A phenylalanine sits on a helix of this target, a helix-turn-helix transcriptional regulator from Leuconostoc, and a 90-residue minibinder is modelled against it and its neighbours.

Target sequence: MKRDFRTSSKKELLYYYANSVYNTHYGRVIAQAMIDNDYTYSEVARRAGLSDPTNVRVIVSGQRRDPYFSSIAKIATALDLTLDRFMEGDR

Starting binder: EELDIEKVIVTLKSGEKVKAKVEEIVKVSKNNYAILVSYEKKGKKKFIVIIAIKKSSDKFIVSSKIIELESSGGEDISFEAVIKYLIENQ

Computed backbone of the complex, before any changes:
Amino acid sequence: MKRDFRTSSKKELLYYYANSVYNTHYGRVIAQAMIDNDYTYSEVARRAGLSDPTNVRVIVSGQRRDPYFSSIAKIATALDLTLDRFMEGDR
Amino acid sequence: EELDIEKVIVTLKSGEKVKAKVEEIVKVSKNNYAILVSYEKKGKKKFIVIIAIKKSSDKFIVSSKIIELESSGGEDISFEAVIKYLIENQ
Repeated sequence: MKRDFRTSSKKELLYYYANSVYNTHYGRVIAQAMIDNDYTYSEVARRAGLSDPTNVRVIVSGQRRDPYFSSIAKIATALDLTLDRFMEGDR
Repeated sequence: EELDIEKVIVTLKSGEKVKAKVEEIVKVSKNNYAILVSYEKKGKKKFIVIIAIKKSSDKFIVSSKIIELESSGGEDISFEAVIKYLIENQ
């Protein structure tokens, strides 16, 4: 049986964000939670009450440095994450 | 001290009482929540992080120090600032 990742470059990119030492810690945590729940950026934005999926993507990818607390709190709630998940992995 | 999220009055470290607005409520761990509230002083928006245990839908019991934070030049507080504080004060 073959594993087939060729039709979903978005899933491959999420795996990269979740595991990259060059990404932010919050980006890794959020990316992993999206993978675990099989959520898209659009679904996370909808659940978080954010107007644009790009707001989630720029946080997950690390493009947005110093994100607002309110943005992360909304995303974390949407993903059923607790803030201690964001504290433990940060060295 | 009991906190009613419908009518938030916070006593600052200075002893001053301020009327604050709830900005976010988010779970920190199993029984602990971070309640981000804001108030205005001299035209500047200030933030307070309150660590509390949930008692009911609208009521919390404050369980640790109230931390006063300033915005980093915007209307909202930095996520990194809040996390750094939580790490350093636990």

That phenylalanine is the target's F69. The binder meets the site with its third and fourth strands, a loop and a helix. Every complex here is a computed model, and every binding outcome is a prediction, not a measurement. Mutations are always in the binder, and each variant is compared with the parent, the best design so far.

What happens with E to L at position 24, L to P at 36 and F to N at 79? The variant is far less likely to bind, by the model, and has no reliable pose. In the parent, E24 forms a salt bridge with target K74, L36 touches target F69, and F79 nestles among target Y26, P67, F69, I72 and F86. Both a strand-disrupting proline and the lost ring are plausible causes.

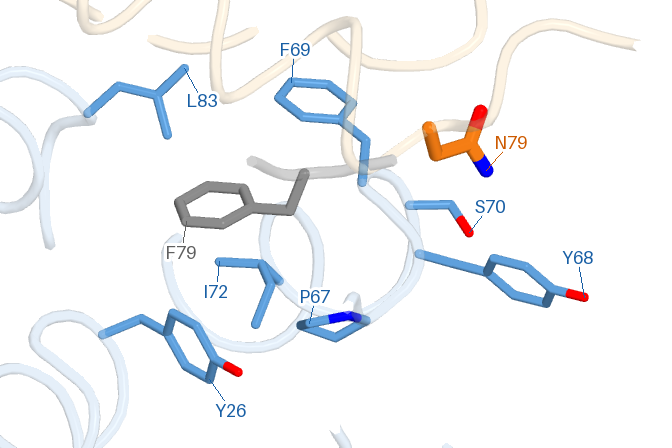
F79N laid onto the parent's pose near target Y26, F69 and I72, with the old side chain gray, the new one orange and target residues blue. Dashes in these pictures mark polar contacts in a single prediction; the discussion ignores those that don't recur across predictions.

How about V to L at position 28 with F to E at 79? This is predicted to impair binding severely, again leaving no trustworthy pose. V28 lay against target L83. Leucine keeps that greasy character, so the likelier culprit is a charge placed in F79's hydrophobic pocket.

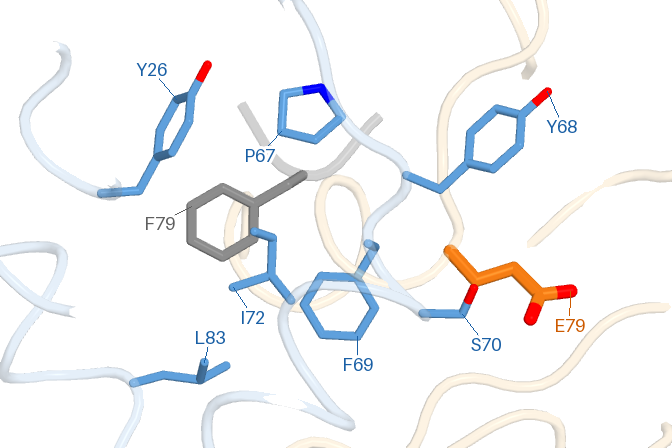
F79E laid onto the parent's pose near target Y26, F69 and I72.

What follows from L to W at position 36 and E to D at 80? Predicted binding is impaired. W36 adds target S70 to its F69 contact, but binder E24 loses its salt bridge. On the helix, D80 gives up target Y26 and sits near target D66, where like charges may repel.

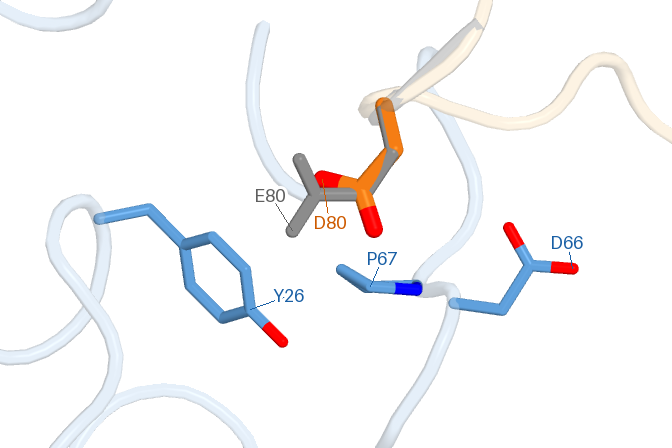
E80D beside target Y26 and D66.

What do I to L at position 61, D to E at 76 and S to P at 78 do? They are predicted to improve binding, and this variant becomes the parent. Position 61 makes no steady target contact. In the loop, E76 keeps the aspartate's contact with target Y68 and hydrogen bond to S70, while P78 gives up a hydrogen bond to target D66. Binder E80 gains a salt bridge with target R91. Proline may stiffen the loop, but no mutation can be credited alone.

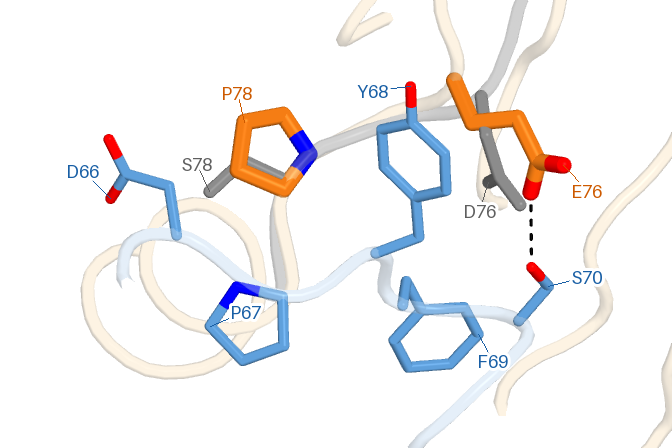
D76E and S78P beside target D66, Y68 and S70.

Now, what of K to R at position 27, I to V at 77 and I to V at 87? The variant is less likely to bind, by the model. Positions 27 and 77 keep their backbone hydrogen bonds to the target. The shorter V87 still touches target M87 but no longer R91, and binder E80's salt bridge disappears, so losing R91 may be the cost.

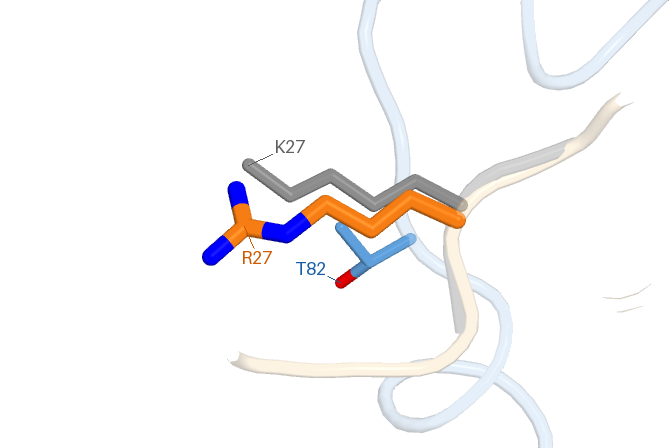
K27R beside target T82.

Suppose we make V to A at both positions 28 and 82? Binding is predicted to suffer. A28 keeps its backbone bonds to target L83 and D84, and A82 still touches target F69, but alanine offers less hydrophobic surface to bury. Binder E80 also loses target R91 and ends up near the like-charged D66.

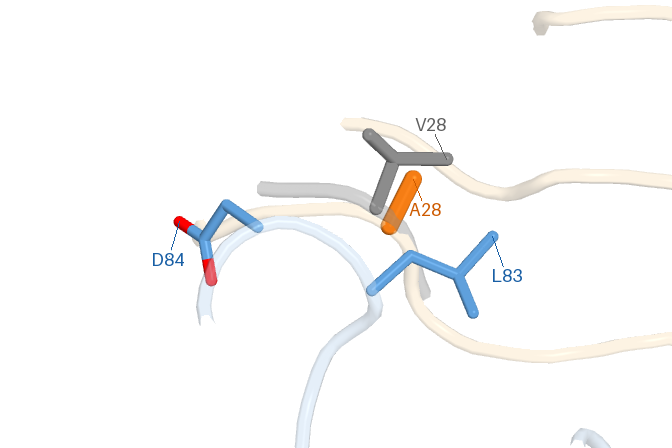
V28A beside target L83 and D84.

What about E to V at position 24 with I to P at 77? Predicted binding is essentially unchanged, and the parent stays. On the third strand, V24 trades the salt bridge with target K74 for contact with F69. P77 retains the backbone bond to target F69, presumably through its carbonyl. The salt bridge appears dispensable, although opposing effects could be cancelling.

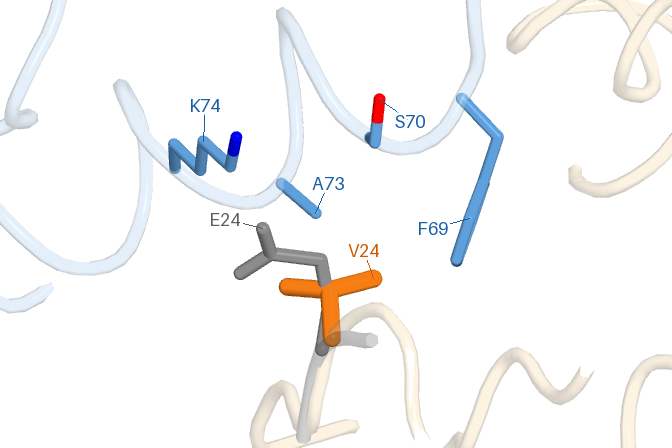
E24V among target F69, S70, A73 and K74.

How does the design respond to I to M at position 77 and E to Y at 80? The model makes it less likely to bind. M77 preserves the backbone bond. Y80 rests on target Y26 as glutamate did, but a neutral ring cannot form the salt bridge with R91, which may explain the decline.

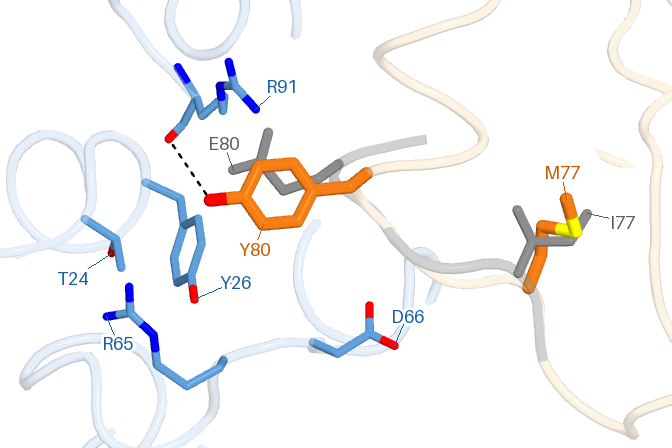
E80Y and I77M near target Y26, D66 and R91.

And E to V at position 24 with L to Y at 69? The pair is predicted to improve binding and is carried forward in a new parent. V24 again exchanges target K74 for F69, alongside S70 and A73, a patch that seems to suit a small hydrophobic side chain. Binder E76 gains hydrogen bonds to the backbone of target F69 and S70, and binder E75 reaches target Y68. The binder's Y69 has no steady target contact, yet since V24 brought no gain with its earlier partner, we cannot credit the valine alone.

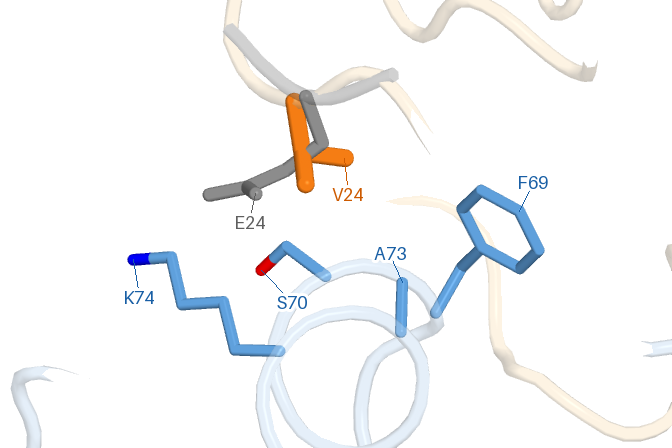
E24V facing target F69, S70, A73 and K74.

What comes of V to S at position 24 and P to W at 78? Binding is predicted to be greatly impaired, and the model finds no dependable pose. Serine removes hydrophobic surface that covered target F69 and A73. Tryptophan puts a large ring where proline only grazed target D66 through F69, and might distort the loop.

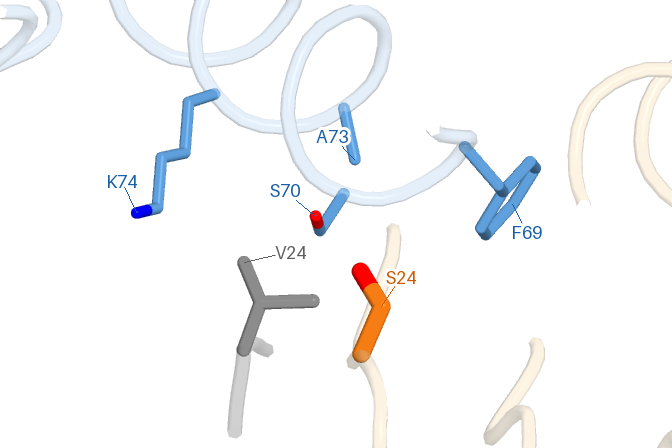
V24S near target F69, S70 and A73.

Where do V to Y at position 28, I to T at 83 and I to Y at 87 take us? To a variant less likely to bind, by the model. Y28 extends its contacts to target M87, but on the helix T83 loses target F86, and Y87 lets go of target M87 and R91. The strand's added contacts apparently cannot make up for the helix's losses.

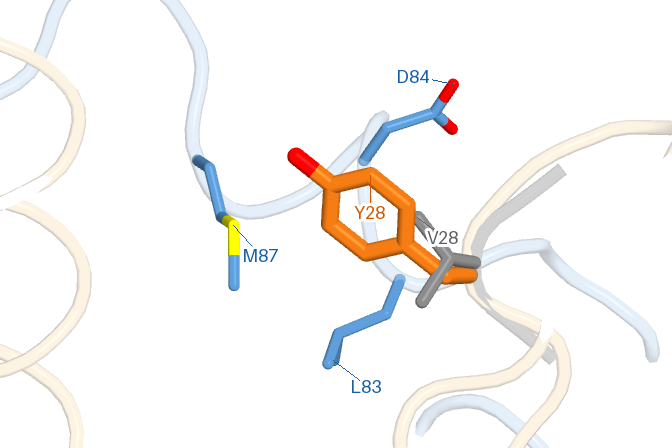
V28Y beside target L83, D84 and M87.

What if we make E to M at position 75 and L to M at 86? These mutations are predicted to impair binding. M75 only brushes target Y68, which glutamate lay against, while M86 touches target M87 as leucine did. Such small contact changes explain little.

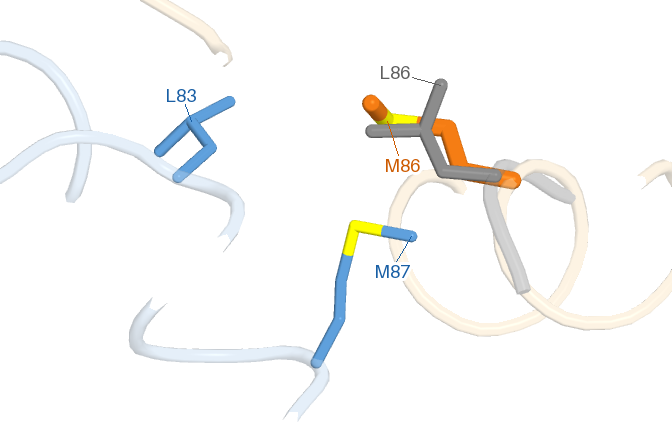
L86M near target L83 and M87.

How do L to A at position 36 and E to V at 76 fare? By the model, binding becomes less likely. A36 still touches target F69, with less bulk. V76 stays against target Y68, but its hydrocarbon side chain cannot replace glutamate's hydrogen bonds to target F69 and S70, a plausible reason for the drop.

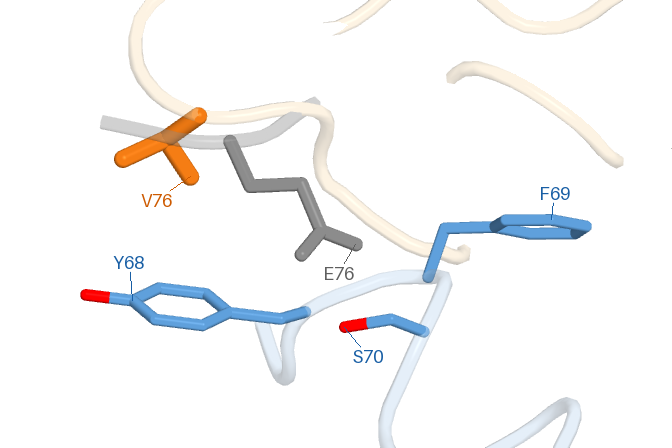
E76V beside target Y68, F69 and S70.

What is the effect of V to H at position 26, A to G at 34 and L to W at 86? Predicted binding is sharply impaired. H26 gains a hydrogen bond to target T77 but leaves F69, as does binder V24. G34 loses alanine's faint contacts with target F69 and L83, and W86 stays on target M87. The new polar bond seems poor compensation for uncovering the phenylalanine.

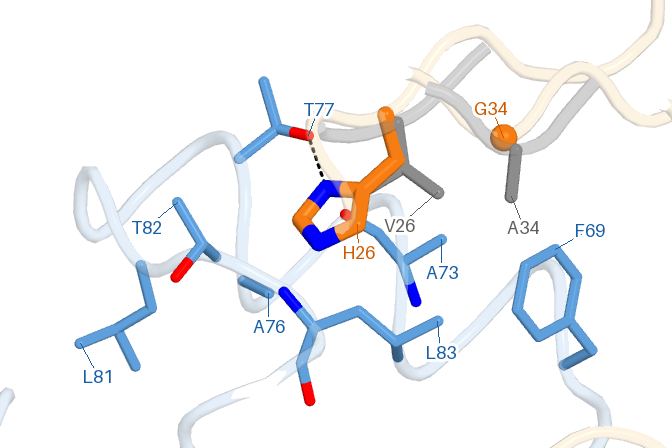
V26H and A34G near target F69, A73, T77 and L83.

What would S to T at position 29 and E to R at 76 do? They are predicted to impair binding. T29 settles against target D84, which serine hardly reached. R76 keeps target Y68 but, like valine, loses the hydrogen bonds to F69 and S70. Backbone amides need an acceptor, which a carboxylate supplies and arginine's side chain does not.

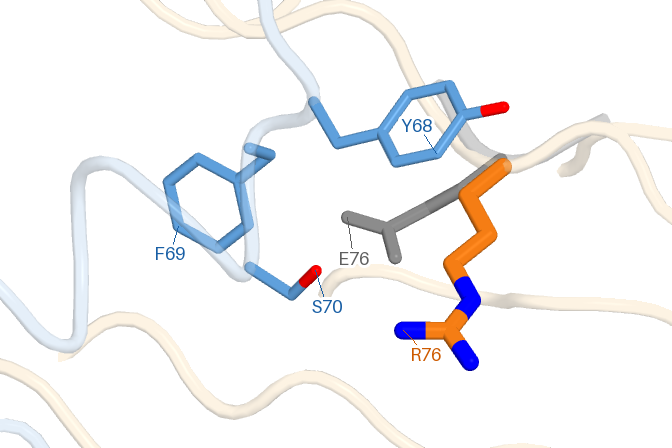
E76R beside target Y68, F69 and S70.

What about F to H at position 79 with V to I at 82? This variant is much less likely to bind, by the model. H79 keeps most of the pocket and the backbone bond to target P67 but loses F69, which I82 still touches. Binder E76 also loses its bonds to the target's backbone. A smaller, more polar ring probably suits the pocket poorly, though crowding by isoleucine could contribute.

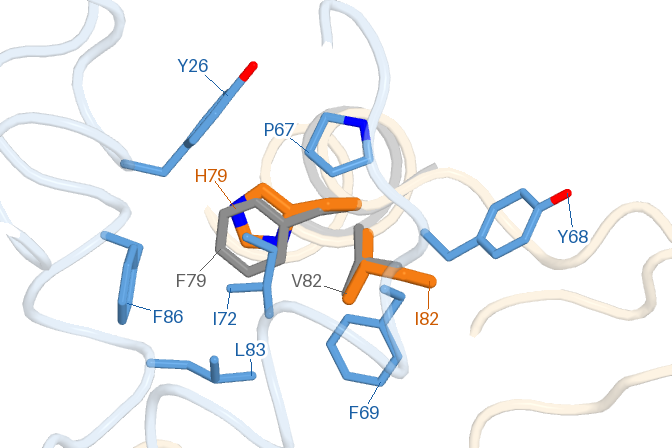
F79H and V82I among target Y26, F69, I72 and F86.

How should we expect I to A at position 77 and Q to H at 90 to turn out? The prediction is impaired binding. A77 holds its backbone bond, but its neighbours loosen: E75 leaves target Y68 and E76 loses its bond to target F69. H90 drops glutamine's contact with target M87. Either the loop or the binder's tail could be responsible.

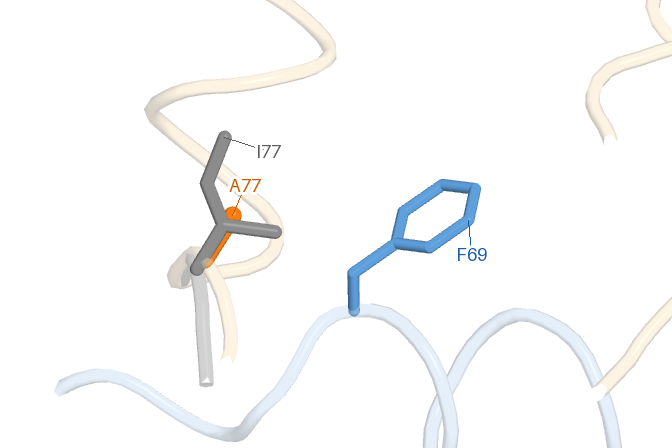
I77A beside target F69.

What happens with V to Y at position 24, L to A at 86 and Q to N at 90? A large loss of binding is predicted. Y24 hydrogen-bonds to target T77 but abandons F69 and S70. The shortened A86 and N90 both lose target M87, as does binder I87. Stripping two hydrophobic patches together probably accounts for the scale.

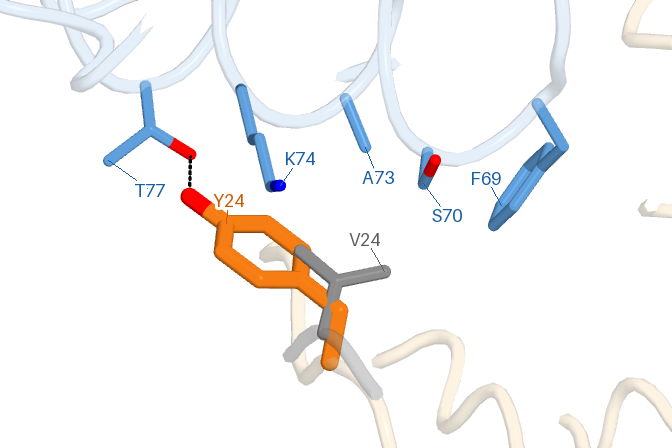
V24Y near target F69, A73, K74 and T77.

The best design overall carries E to V at position 24, I to L at 61, L to Y at 69, D to E at 76 and S to P at 78. By the model, it is far more likely to bind than the starting design, and its interface is confidently predicted.

Final binder: EELDIEKVIVTLKSGEKVKAKVEVIVKVSKNNYAILVSYEKKGKKKFIVIIAIKKSSDKFLVSSKIIEYESSGGEEIPFEAVIKYLIENQ

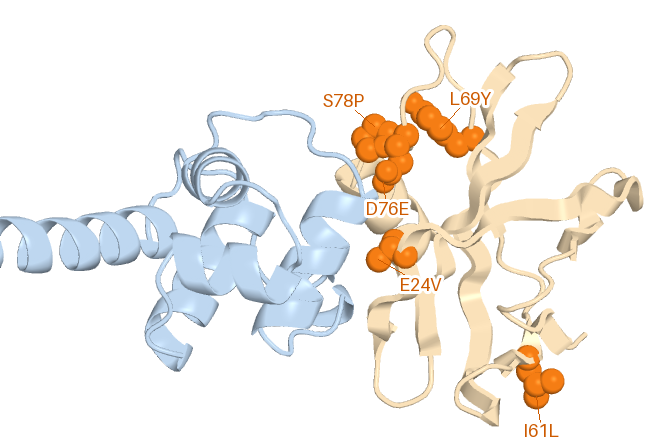
The final complex, with the target pale blue, the binder pale orange and side chains that differ from the start as orange spheres.

So what does this target want? Since mutations always came in groups, each preference is an inference. The predictions favor covering target F69 with modest hydrophobic side chains at binder positions 24, 26, 36 and 82, and placing phenylalanine at 79 in the pocket lined by target Y26, F69, I72 and F86. They favor aliphatic residues at binder 83, 86 and 87 around target M87, and valine at 28 against target L83. Backbone hydrogen bonds from binder 27, 28, 77 and 79 secure this packing.

Among polar contacts, the predictions favor glutamate at binder 76, bonding to target F69 and S70, and at 80, pairing with target R91, while the salt bridge to target K74 appears expendable. They argue against polar or charged replacements at binder 79, bulky rings at 24 or 26 that turn away from target F69, shortening the side chains around target M87, and bringing an acid close to target D66.